Design review of an antibody Fv against Bacillales thioredoxin

The target is a thioredoxin from Bacillales, with this sequence: MKELQENELESIKDDVYLLYLYTPFCGTCQLAAKMLSVAEEMLPGVAFYKNNVNYSPVFAKAFQIESVPCFLLFKDGKLVEKGYAFRSVSYLYELIKQKTSETSSM

The starting antibody Fv is: VH: QVQLVQSGAEVKKPGASVKVSCKAFGYTFTDYTIHWVRQAPGQGLEWVGWIDPQTGITNYAQKFQGRVTMTRDTSISTAYMELSRLRSDDTAVYYCARIVLINSALDIWGQGTMVTVSS VL: DIQMTQSPSSVSASVGDRVTIACRASESIRTALNWYQQRPGKAPQLLIYNASTLHSGVPSRFSGSGSGTDFTLTINSLQPEDFATYYCQQVYDDTMTFGGGTKLEIK

Here is the predicted structure of the unmutated complex.
């Protein structure tokens, strides 16, 4: 996953992307990052980014991020999922596929 | 009633080990990483490392690598720090503190455990 | 490691004074800076996080400012209970580095 700084978060142009929020003092964040790295390889149509929220307090406040690890899933410039539960690679894969196809296939 | 309560003062000889406990009350122990910070007499604060109680993952300051072990027992909401091969310059008050993950602030501190290392 | 330098190392002031304590980082830490108060014989207590946000229950006479490398803690209208040592702390990288502390003594 590519690390983005706070000022780069506004320039994301991908149609579908996941933004992973973490801090370096978080053991659950380390496990979440491993799961997302595997999900990234399984989902080539989805761009995966990460951001250390200690660098991005304004962004964290604007999106009401209450804890880490956290993911934000965007489709066509709109937030479609904010989650704090990572569970498993299978869970993340299914959730991302479901949320990024819902508006077209329903 | 959120608090961290630490074990009592210890007096050790050089070369010994010490194990300090830190018991959490009034919150979900596994939701917050526990940090250990020490303070030698008349000195400032020095970070030792952290443990994530949910995962058991640890990270130690370089100075303490190979001498410190942090563990936890989630069934009794307790974190532990063990420091081995003690020297006289390990004499300090050892604090545990929980971190608020989103802003990395140490919002609740234990009362401290004095560890004295003397011959 | 990122080095944190506090100045002054000690300061004497009277009740009602405005006191400013400085903290400088060896490299930019943006706003990833916290302030702690330690009263004699007590554990440290969180005052400020994110450089300028007051922790719950902290009196409004405390304020923090700065970004990058230069930060200040200000106490407006100093009170007797503010006699303590103050520490800054960076949380920018994967280490925690504290400043050396500033001891505030009441005249």
């Amino acid at each position: 996953m590519k690390e983005l700084q706070e000022n780069e978060l506004e320039s994301i142009k991908d149609d579908v992307y996941l933004l992973y929020l973490y801090t370096p003092f978080c053991g659950t964040c380390q496990l979440a990052a491993k799961m997302l790295s595997v999900a990234e390889e399984m989902l080539p149509g989805v761009a995966f980014y990460k951001n250390n929220v200690n660098y991005s307090p304004v962004f964290a406040k604007a999106f009401q991020i209450e804890s880490v690890p956290c993911f934000l899933l965007f489709k066509d410039g709109k937030l479609v999922e904010k989650g704090y539960a990572f569970r498993s690679v299978s869970y993340l894969y299914e959730l991302i596929k479901q949320k990024t196809s819902e508006t077209s296939s329903m | 009633q959120v608090q961290l309560v630490q074990s009592g003062a210890e007096v050790k000889k050089p070369g010994a080990s010490v194990k300090v406990s830190c018991k959490a009350f009034g919150y979900t122990f596994t939701d917050y990483t526990i940090h250990w910070v020490r303070q030698a007499p008349g000195q400032g604060l020095e970070w030792v490392g952290w443990i994530d109680p949910q995962t058991g993952i640890t990270n130690y300051a370089q100075k303490f690598q190979g001498r410190v072990t942090m563990t936890r027992d989630t069934s009794i909401s307790t974190a532990y720090m063990e420091l081995s091969r003690l020297r006289s310059d390990d004499t300090a008050v050892y604090y545990c503190a929980r971190i608020v993950l989103i802003n990395s602030a140490l919002d609740i501190w234990g009362q401290g455990t004095m560890v004295t290392v003397s011959s | 490691d990122i080095q944190m330098t506090q100045s002054p190392s000690s300061v004497s002031a009277s009740v009602g004074d405005r006191v400013t304590i400085a903290c400088r980082a060896s490299e930019s830490i943006r706003t990833a800076l916290n302030w702690y108060q330690q009263r004699p014989g007590k554990a440290p207590q969180l005052l400020i996080y994110n450089a300028s946000t007051l922790h719950s229950g902290v009196p409004s006479r405390f304020s923090g400012s700065g970004s990058g490398t230069d930060f200040t803690l200000t106490i407006n209208s100093l009170q007797p209970e503010d006699f303590a040592t103050y520490y800054c702390q960076q949380v920018y990288d994967d280490t925690m580095t504290f400043g050396g502390g500033t001891k505030l003594e009441i005249k």

Antibody residues carry HC for the heavy chain or LC for the light chain, and residues without a prefix belong to the target. Numbering is sequential along each chain.

The site includes the target loop at Phe25 and Cys26 and the helix that follows, with Gly27, Thr28 and Leu31. In the starting design, both antibody chains surround Phe25, while CDR-H2 lies against the helix. The light chain also meets Gln5, Asn54 and Tyr55, and CDR-H3 reaches the loop from Ile65 to Ser67. Every structure and every effect on binding described here is computed, not measured.

The first step evaluates HC p.Thr55Asn, and the result is predicted to bind far more tightly than the starting design. In CDR-H2, the threonine rests against Thr28 and Leu31. Asparagine keeps the Leu31 contact and forms a hydrogen bond to Thr28. Nearby, HC Asp52 gains its own hydrogen bond to Thr28, and LC Arg30 adds a salt bridge to Glu6 and a hydrogen bond to the Tyr55 backbone. Better polar pairing around Thr28 is a likely cause, though the light chain contacts may contribute. This variant becomes the current lead.

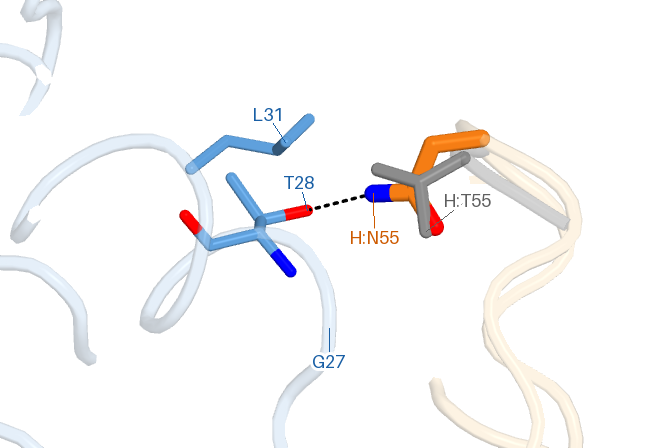
HC p.Thr55Asn is shown with the old side chain in gray, the new one in orange, and target Gly27, Thr28 and Leu31 in blue. Dashes in these pictures mark polar contacts in a single prediction; the description keeps to bonds found in a majority of the models.

According to the prediction, HC p.Thr33Ile binds far worse than the current lead. This CDR-H1 threonine forms a hydrogen bond to the backbone of Phe25. Isoleucine is also branched, but it is larger and has no hydroxyl to make that bond. The variant cannot be placed reliably on the target, so this explanation rests on the old contact alone. Threonine stays.

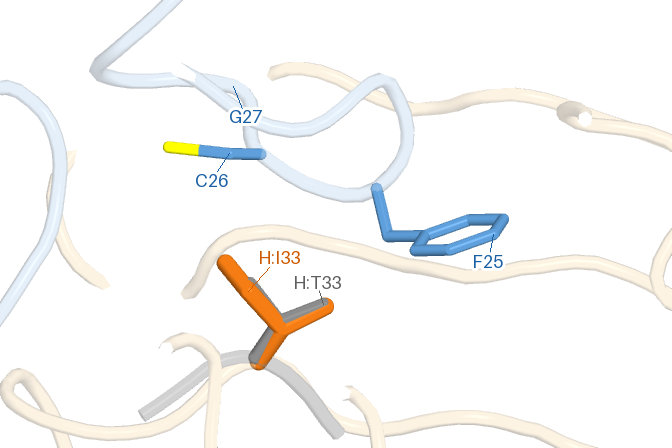
HC p.Thr33Ile is shown with target Phe25, Cys26 and Gly27.

LC p.Asp94Tyr is expected to weaken binding. Both aspartate and tyrosine lie against Pro24 from this CDR-L3 position, so the aromatic ring finds no new partner. The contacts do not explain the loss, and the replacement is dropped.

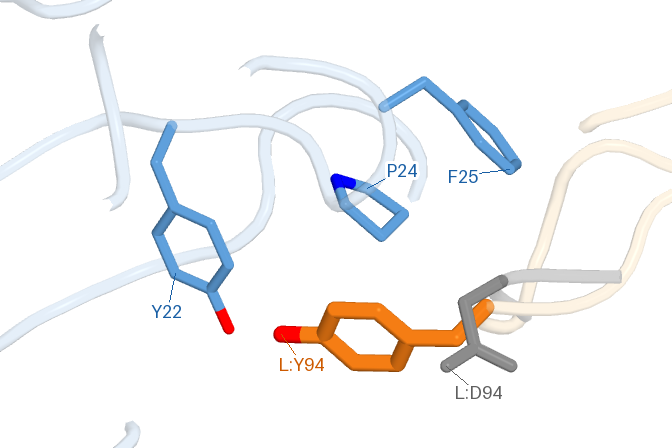
LC p.Asp94Tyr is shown with target Tyr22, Pro24 and Phe25.

Variant LC p.Met96Tyr is modelled as a severely compromised binder. The methionine, in CDR-L3, is one of the side chains surrounding Phe25, and with tyrosine there is no dependable model of the complex. A flexible methionine can mould itself to an aromatic ring, whereas a rigid, bulkier tyrosine may crowd it. The lead keeps methionine.

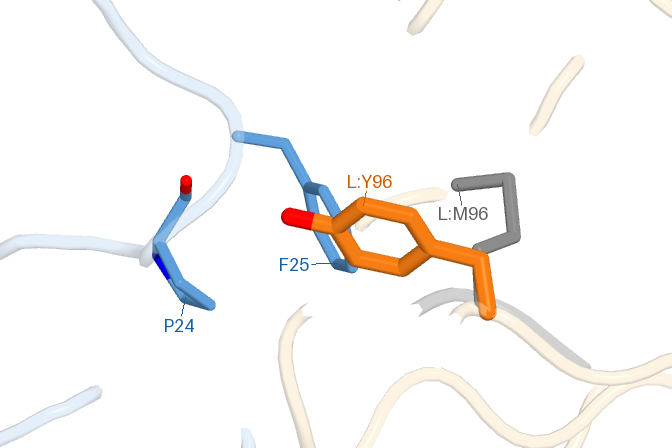
LC p.Met96Tyr is laid onto the earlier design's pose, beside target Pro24 and Phe25.

For HC p.Ile102Arg, the computed outcome is a binder likely looser than the current lead. The CDR-H3 isoleucine touches Val53, Ile65, Glu66 and Ser67. Arginine retains only the Glu66 contact and forms no salt bridge there. LC Arg30 also moves from Glu6 and Tyr55 to Gln5. The arginine seems to give up nonpolar contact without making a polar bond in return, and it is not kept.

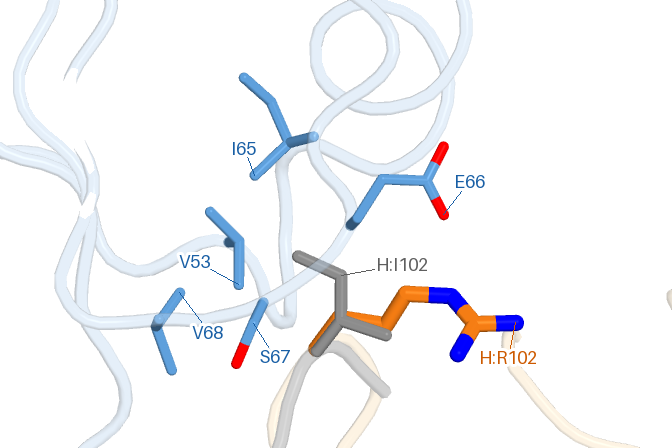
HC p.Ile102Arg is shown with target Val53 and Ile65 through Val68.

The next step evaluates LC p.Tyr92Phe, which is predicted to bind about as tightly as the current lead. Either ring lies against Tyr55, and the hydrogen bond to that residue survives because it comes from the antibody's backbone. The hydroxyl of this CDR-L3 tyrosine therefore looks dispensable. With nothing gained, the lead is unchanged.

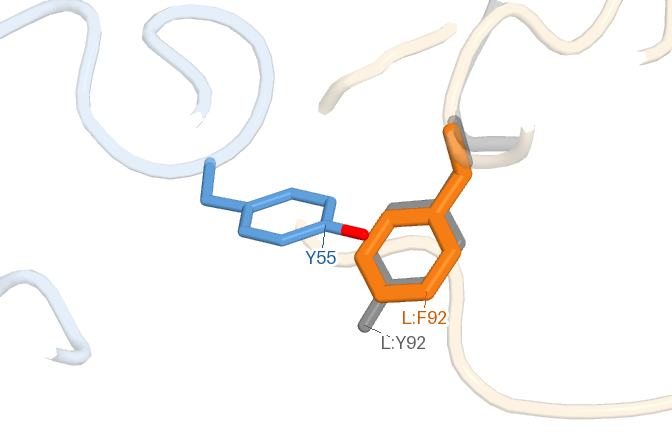
LC p.Tyr92Phe is shown with target Tyr55.

By prediction, HC p.Ile102Asn binds much as the current lead does. Asparagine loses contact with Val53 and Ser67, stays against Glu66, and exchanges packing at Ile65 for a hydrogen bond to its backbone. HC Leu101 shifts from Cys26 to Ser67, and LC Arg30 again leaves Glu6 and Tyr55 for Gln5. The new backbone bond may supply the compensation that arginine lacks at this position. Isoleucine is retained.

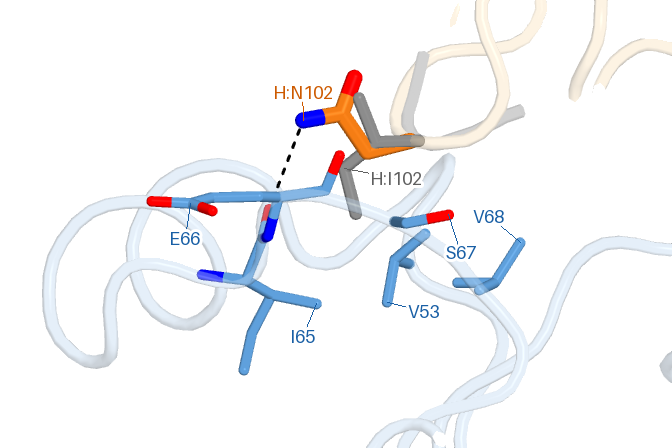
HC p.Ile102Asn is shown with target Val53 and Ile65 through Val68.

LC p.Asp93Gly is expected to improve binding. This CDR-L3 position only grazes Pro24 and Phe25, before and after, so direct contacts do not account for the gain. Glycine may let the loop settle more comfortably, or removing the charge may help. The replacement joins the current lead.

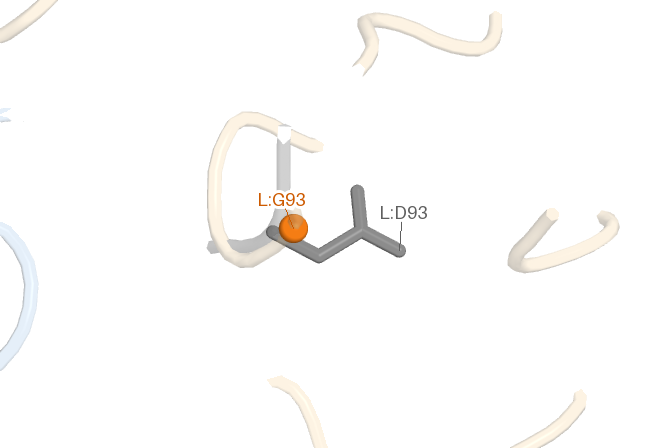
LC p.Asp93Gly is shown with no target residue close enough to be drawn.

Variant HC p.Trp50Asn behaves in the model as a much poorer binder than the current lead. The broad tryptophan ring in CDR-H2 covers Phe25, Cys26 and Gly27, while asparagine hardly reaches Phe25. The hydrogen bond from HC Thr33 to the Phe25 backbone disappears as well. Tryptophan probably both buries this stretch and holds it in position for that bond, and it stays.

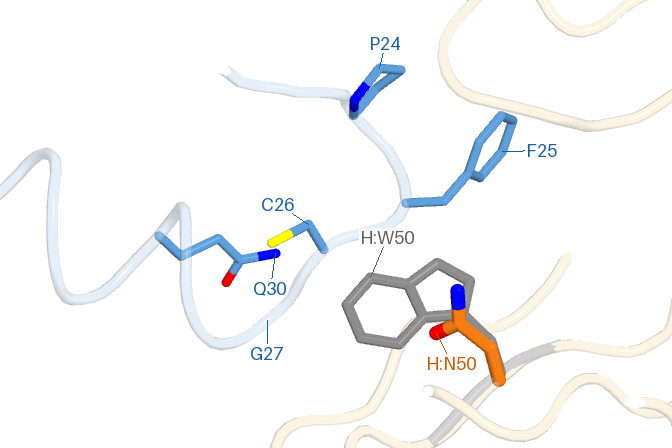
HC p.Trp50Asn is shown with target Pro24 through Gly27 and Gln30.

With HC p.Ile57Val, the predicted outcome is looser binding than the current lead. Isoleucine in this CDR-H2 position reaches Gly27 and Leu31, but valine, one carbon shorter, reaches only Gly27. The missing hydrophobic contact with Leu31 is the likely cost, and the replacement is set aside.

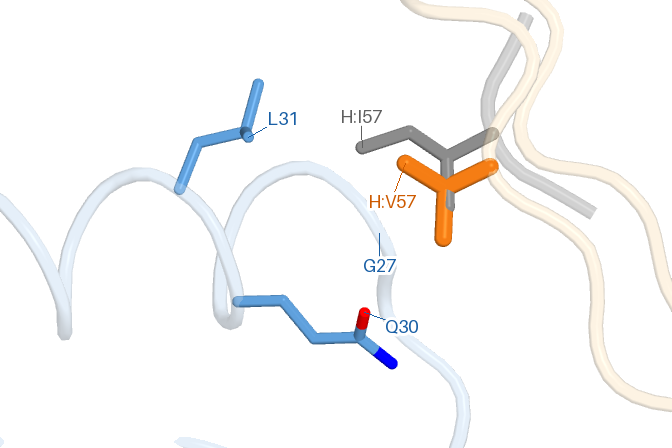
HC p.Ile57Val is shown with target Gly27, Gln30 and Leu31.

The following step evaluates HC p.Ile99Asp, and the result is computed to bind more tightly than the current lead. The CDR-H3 isoleucine sits against Phe25, whereas aspartate only brushes it. Trading a hydrophobic contact for a charge would ordinarily look unfavorable, and no new contact explains the gain. An effect on the shape of the loop is possible. The replacement is carried forward in the current lead.

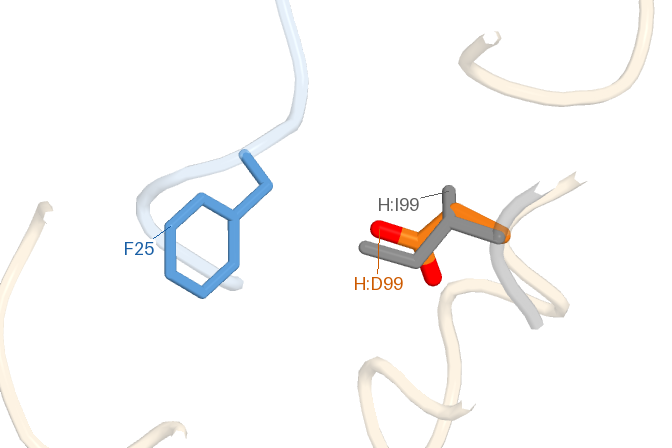
HC p.Ile99Asp is shown with target Phe25.

According to the prediction, HC p.His35Gln binds worse than the current lead. The CDR-H1 histidine presses against Phe25, and glutamine makes only marginal contact. LC Val91 comes back against Phe25, apparently without making up the difference. Glutamine offers similar polarity but no ring, which suggests that the shape of histidine matters. The lead is unchanged.

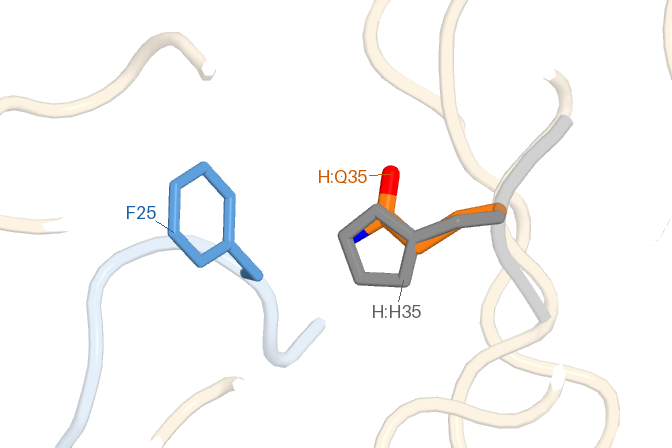
HC p.His35Gln is shown with target Phe25.

HC p.His35Val is expected to weaken binding. Valine makes no lasting contact with the target, and LC Asp94 loses Pro24, although LC Val91 again meets Phe25. Neither a polar amide nor a small hydrophobic group stands in for histidine, probably because neither fills the space beside Phe25 as its ring does. Histidine stays.

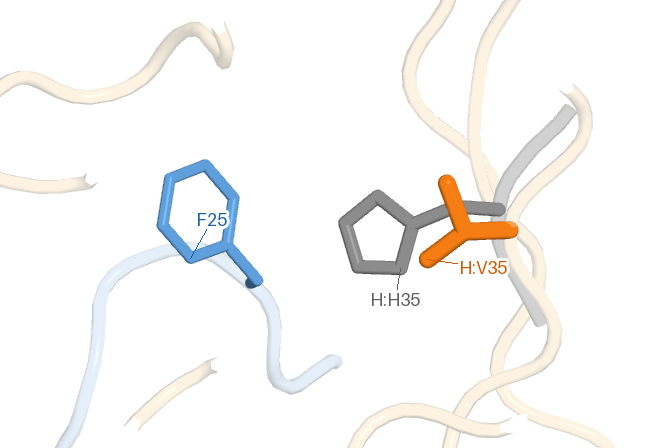
HC p.His35Val is shown with target Phe25.

Variant HC p.Asp52Leu is modelled as a far weaker binder than the current lead. This CDR-H2 aspartate lies against Gly27 and forms hydrogen bonds to the backbone of Gly27 and Thr28 and to the Thr28 side chain. A carboxylate suits the start of a helix, where backbone NH groups lack partners. Leucine cannot accept those bonds, which may be why no trustworthy bound arrangement emerges. Aspartate is kept.

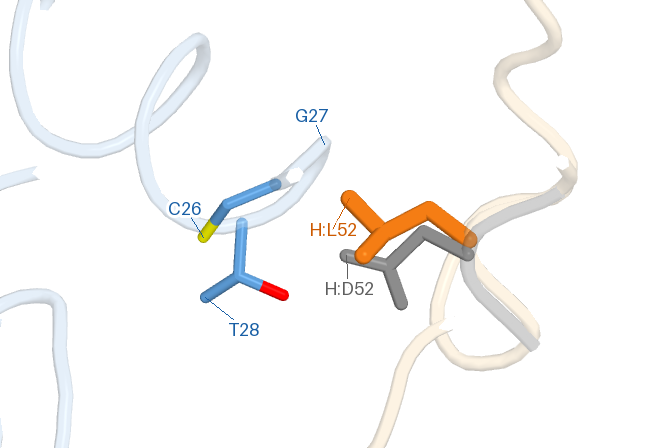
HC p.Asp52Leu is laid onto the earlier design's pose, beside target Cys26, Gly27 and Thr28.

For LC p.Thr95Ile, the computed outcome is a binder likely on par with the current lead. Both side chains sit at the fringe of Phe25, so added hydrophobicity at this CDR-L3 position has little to act on. Neighboring LC Asp94 loses its Pro24 contact at no evident cost. The replacement is not adopted.

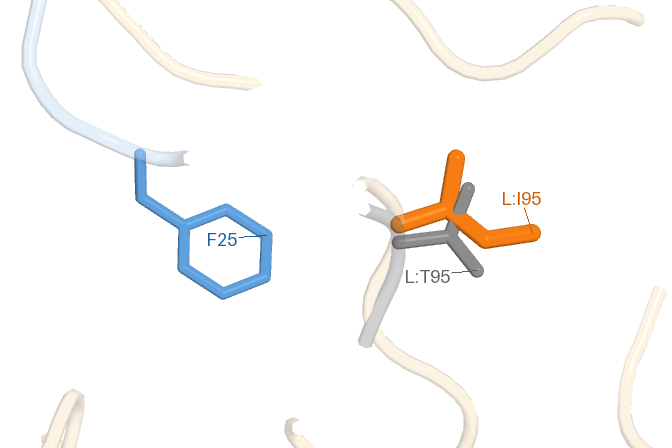
LC p.Thr95Ile is shown with target Phe25.

The next step evaluates LC p.Arg30Gly, which is predicted to bind about as tightly as the current lead. In this lead, the CDR-L1 arginine has only its hydrogen bond to Gln5, and glycine makes no persistent contact. A bond between such flexible side chains may be worth little when water can replace it. Arginine remains.

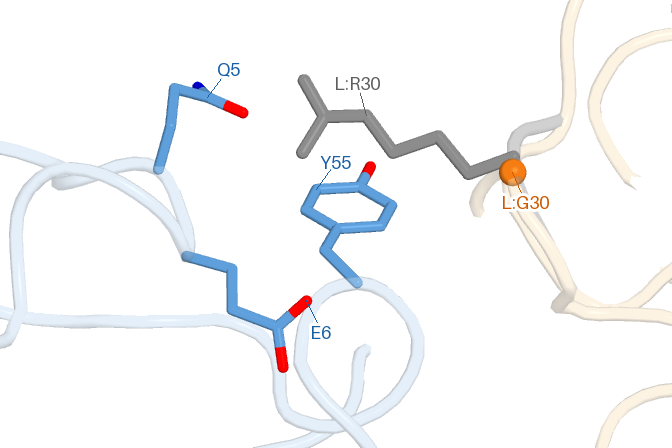
LC p.Arg30Gly is shown with target Gln5, Glu6 and Tyr55.

By prediction, LC p.Val91Tyr binds much like the current lead. The hydrogen bond from the CDR-L3 backbone to Asn54 persists, and tyrosine adds packing against the same residue. The position appears to have room for a ring but little to gain from one, so valine stays.

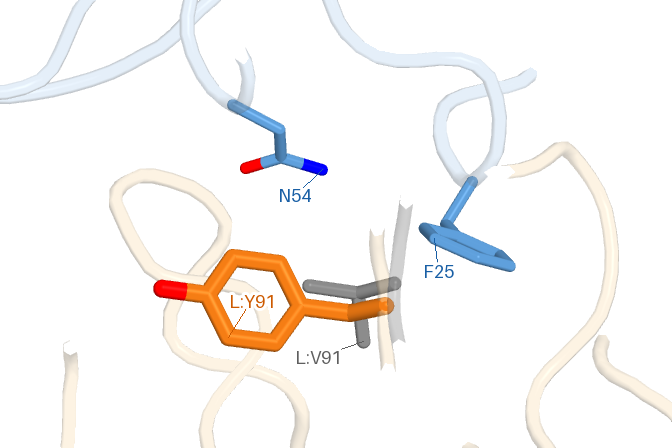
LC p.Val91Tyr is shown with target Phe25 and Asn54.

The best design overall is HC p.Thr55Asn + HC p.Ile99Asp + LC p.Asp93Gly. It is predicted to bind far better than the starting design, and its interface is modelled with confidence.

Its sequence is: VH: QVQLVQSGAEVKKPGASVKVSCKAFGYTFTDYTIHWVRQAPGQGLEWVGWIDPQNGITNYAQKFQGRVTMTRDTSISTAYMELSRLRSDDTAVYYCARDVLINSALDIWGQGTMVTVSS VL: DIQMTQSPSSVSASVGDRVTIACRASESIRTALNWYQQRPGKAPQLLIYNASTLHSGVPSRFSGSGSGTDFTLTINSLQPEDFATYYCQQVYGDTMTFGGGTKLEIK

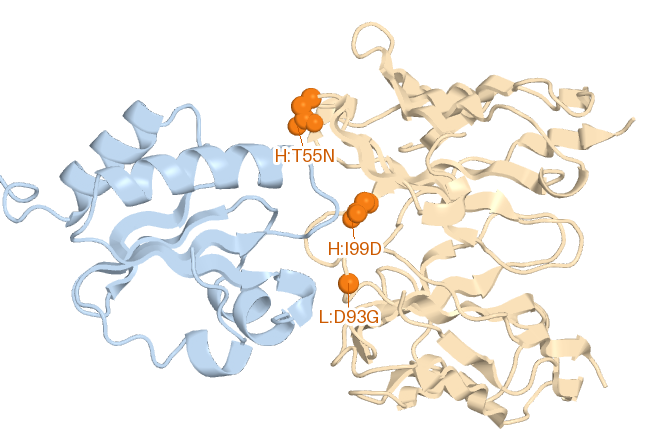
The whole final complex is shown with the target in pale blue, the antibody in pale orange, and side chains that differ from the start as orange spheres.

The predictions favor a binder that fits closely around Phe25 and offers polar partners to Gly27 and Thr28. Around Phe25, that means a broad aromatic ring at HC Trp50, the histidine ring at HC His35, a flexible nonpolar chain at LC Met96, and a small hydroxyl-bearing residue at HC Thr33 for the target backbone. Along the helix, they favor a carboxylate at HC Asp52, an amide at HC Asn55, and enough hydrophobic reach at HC Ile57 to meet Leu31. They also prefer HC Asp99 and LC Gly93, for reasons the contacts leave open.

HC position 102 accepts isoleucine or asparagine, and LC positions 30, 91, 92 and 95 each tolerate the replacement tried. The largest predicted losses come from putting nonpolar side chains at HC positions 33 or 52, shrinking HC Trp50 to asparagine, or placing tyrosine at LC position 96. The predictions also argue against glutamine or valine at HC position 35, valine at HC position 57, arginine at HC position 102 and tyrosine at LC position 94.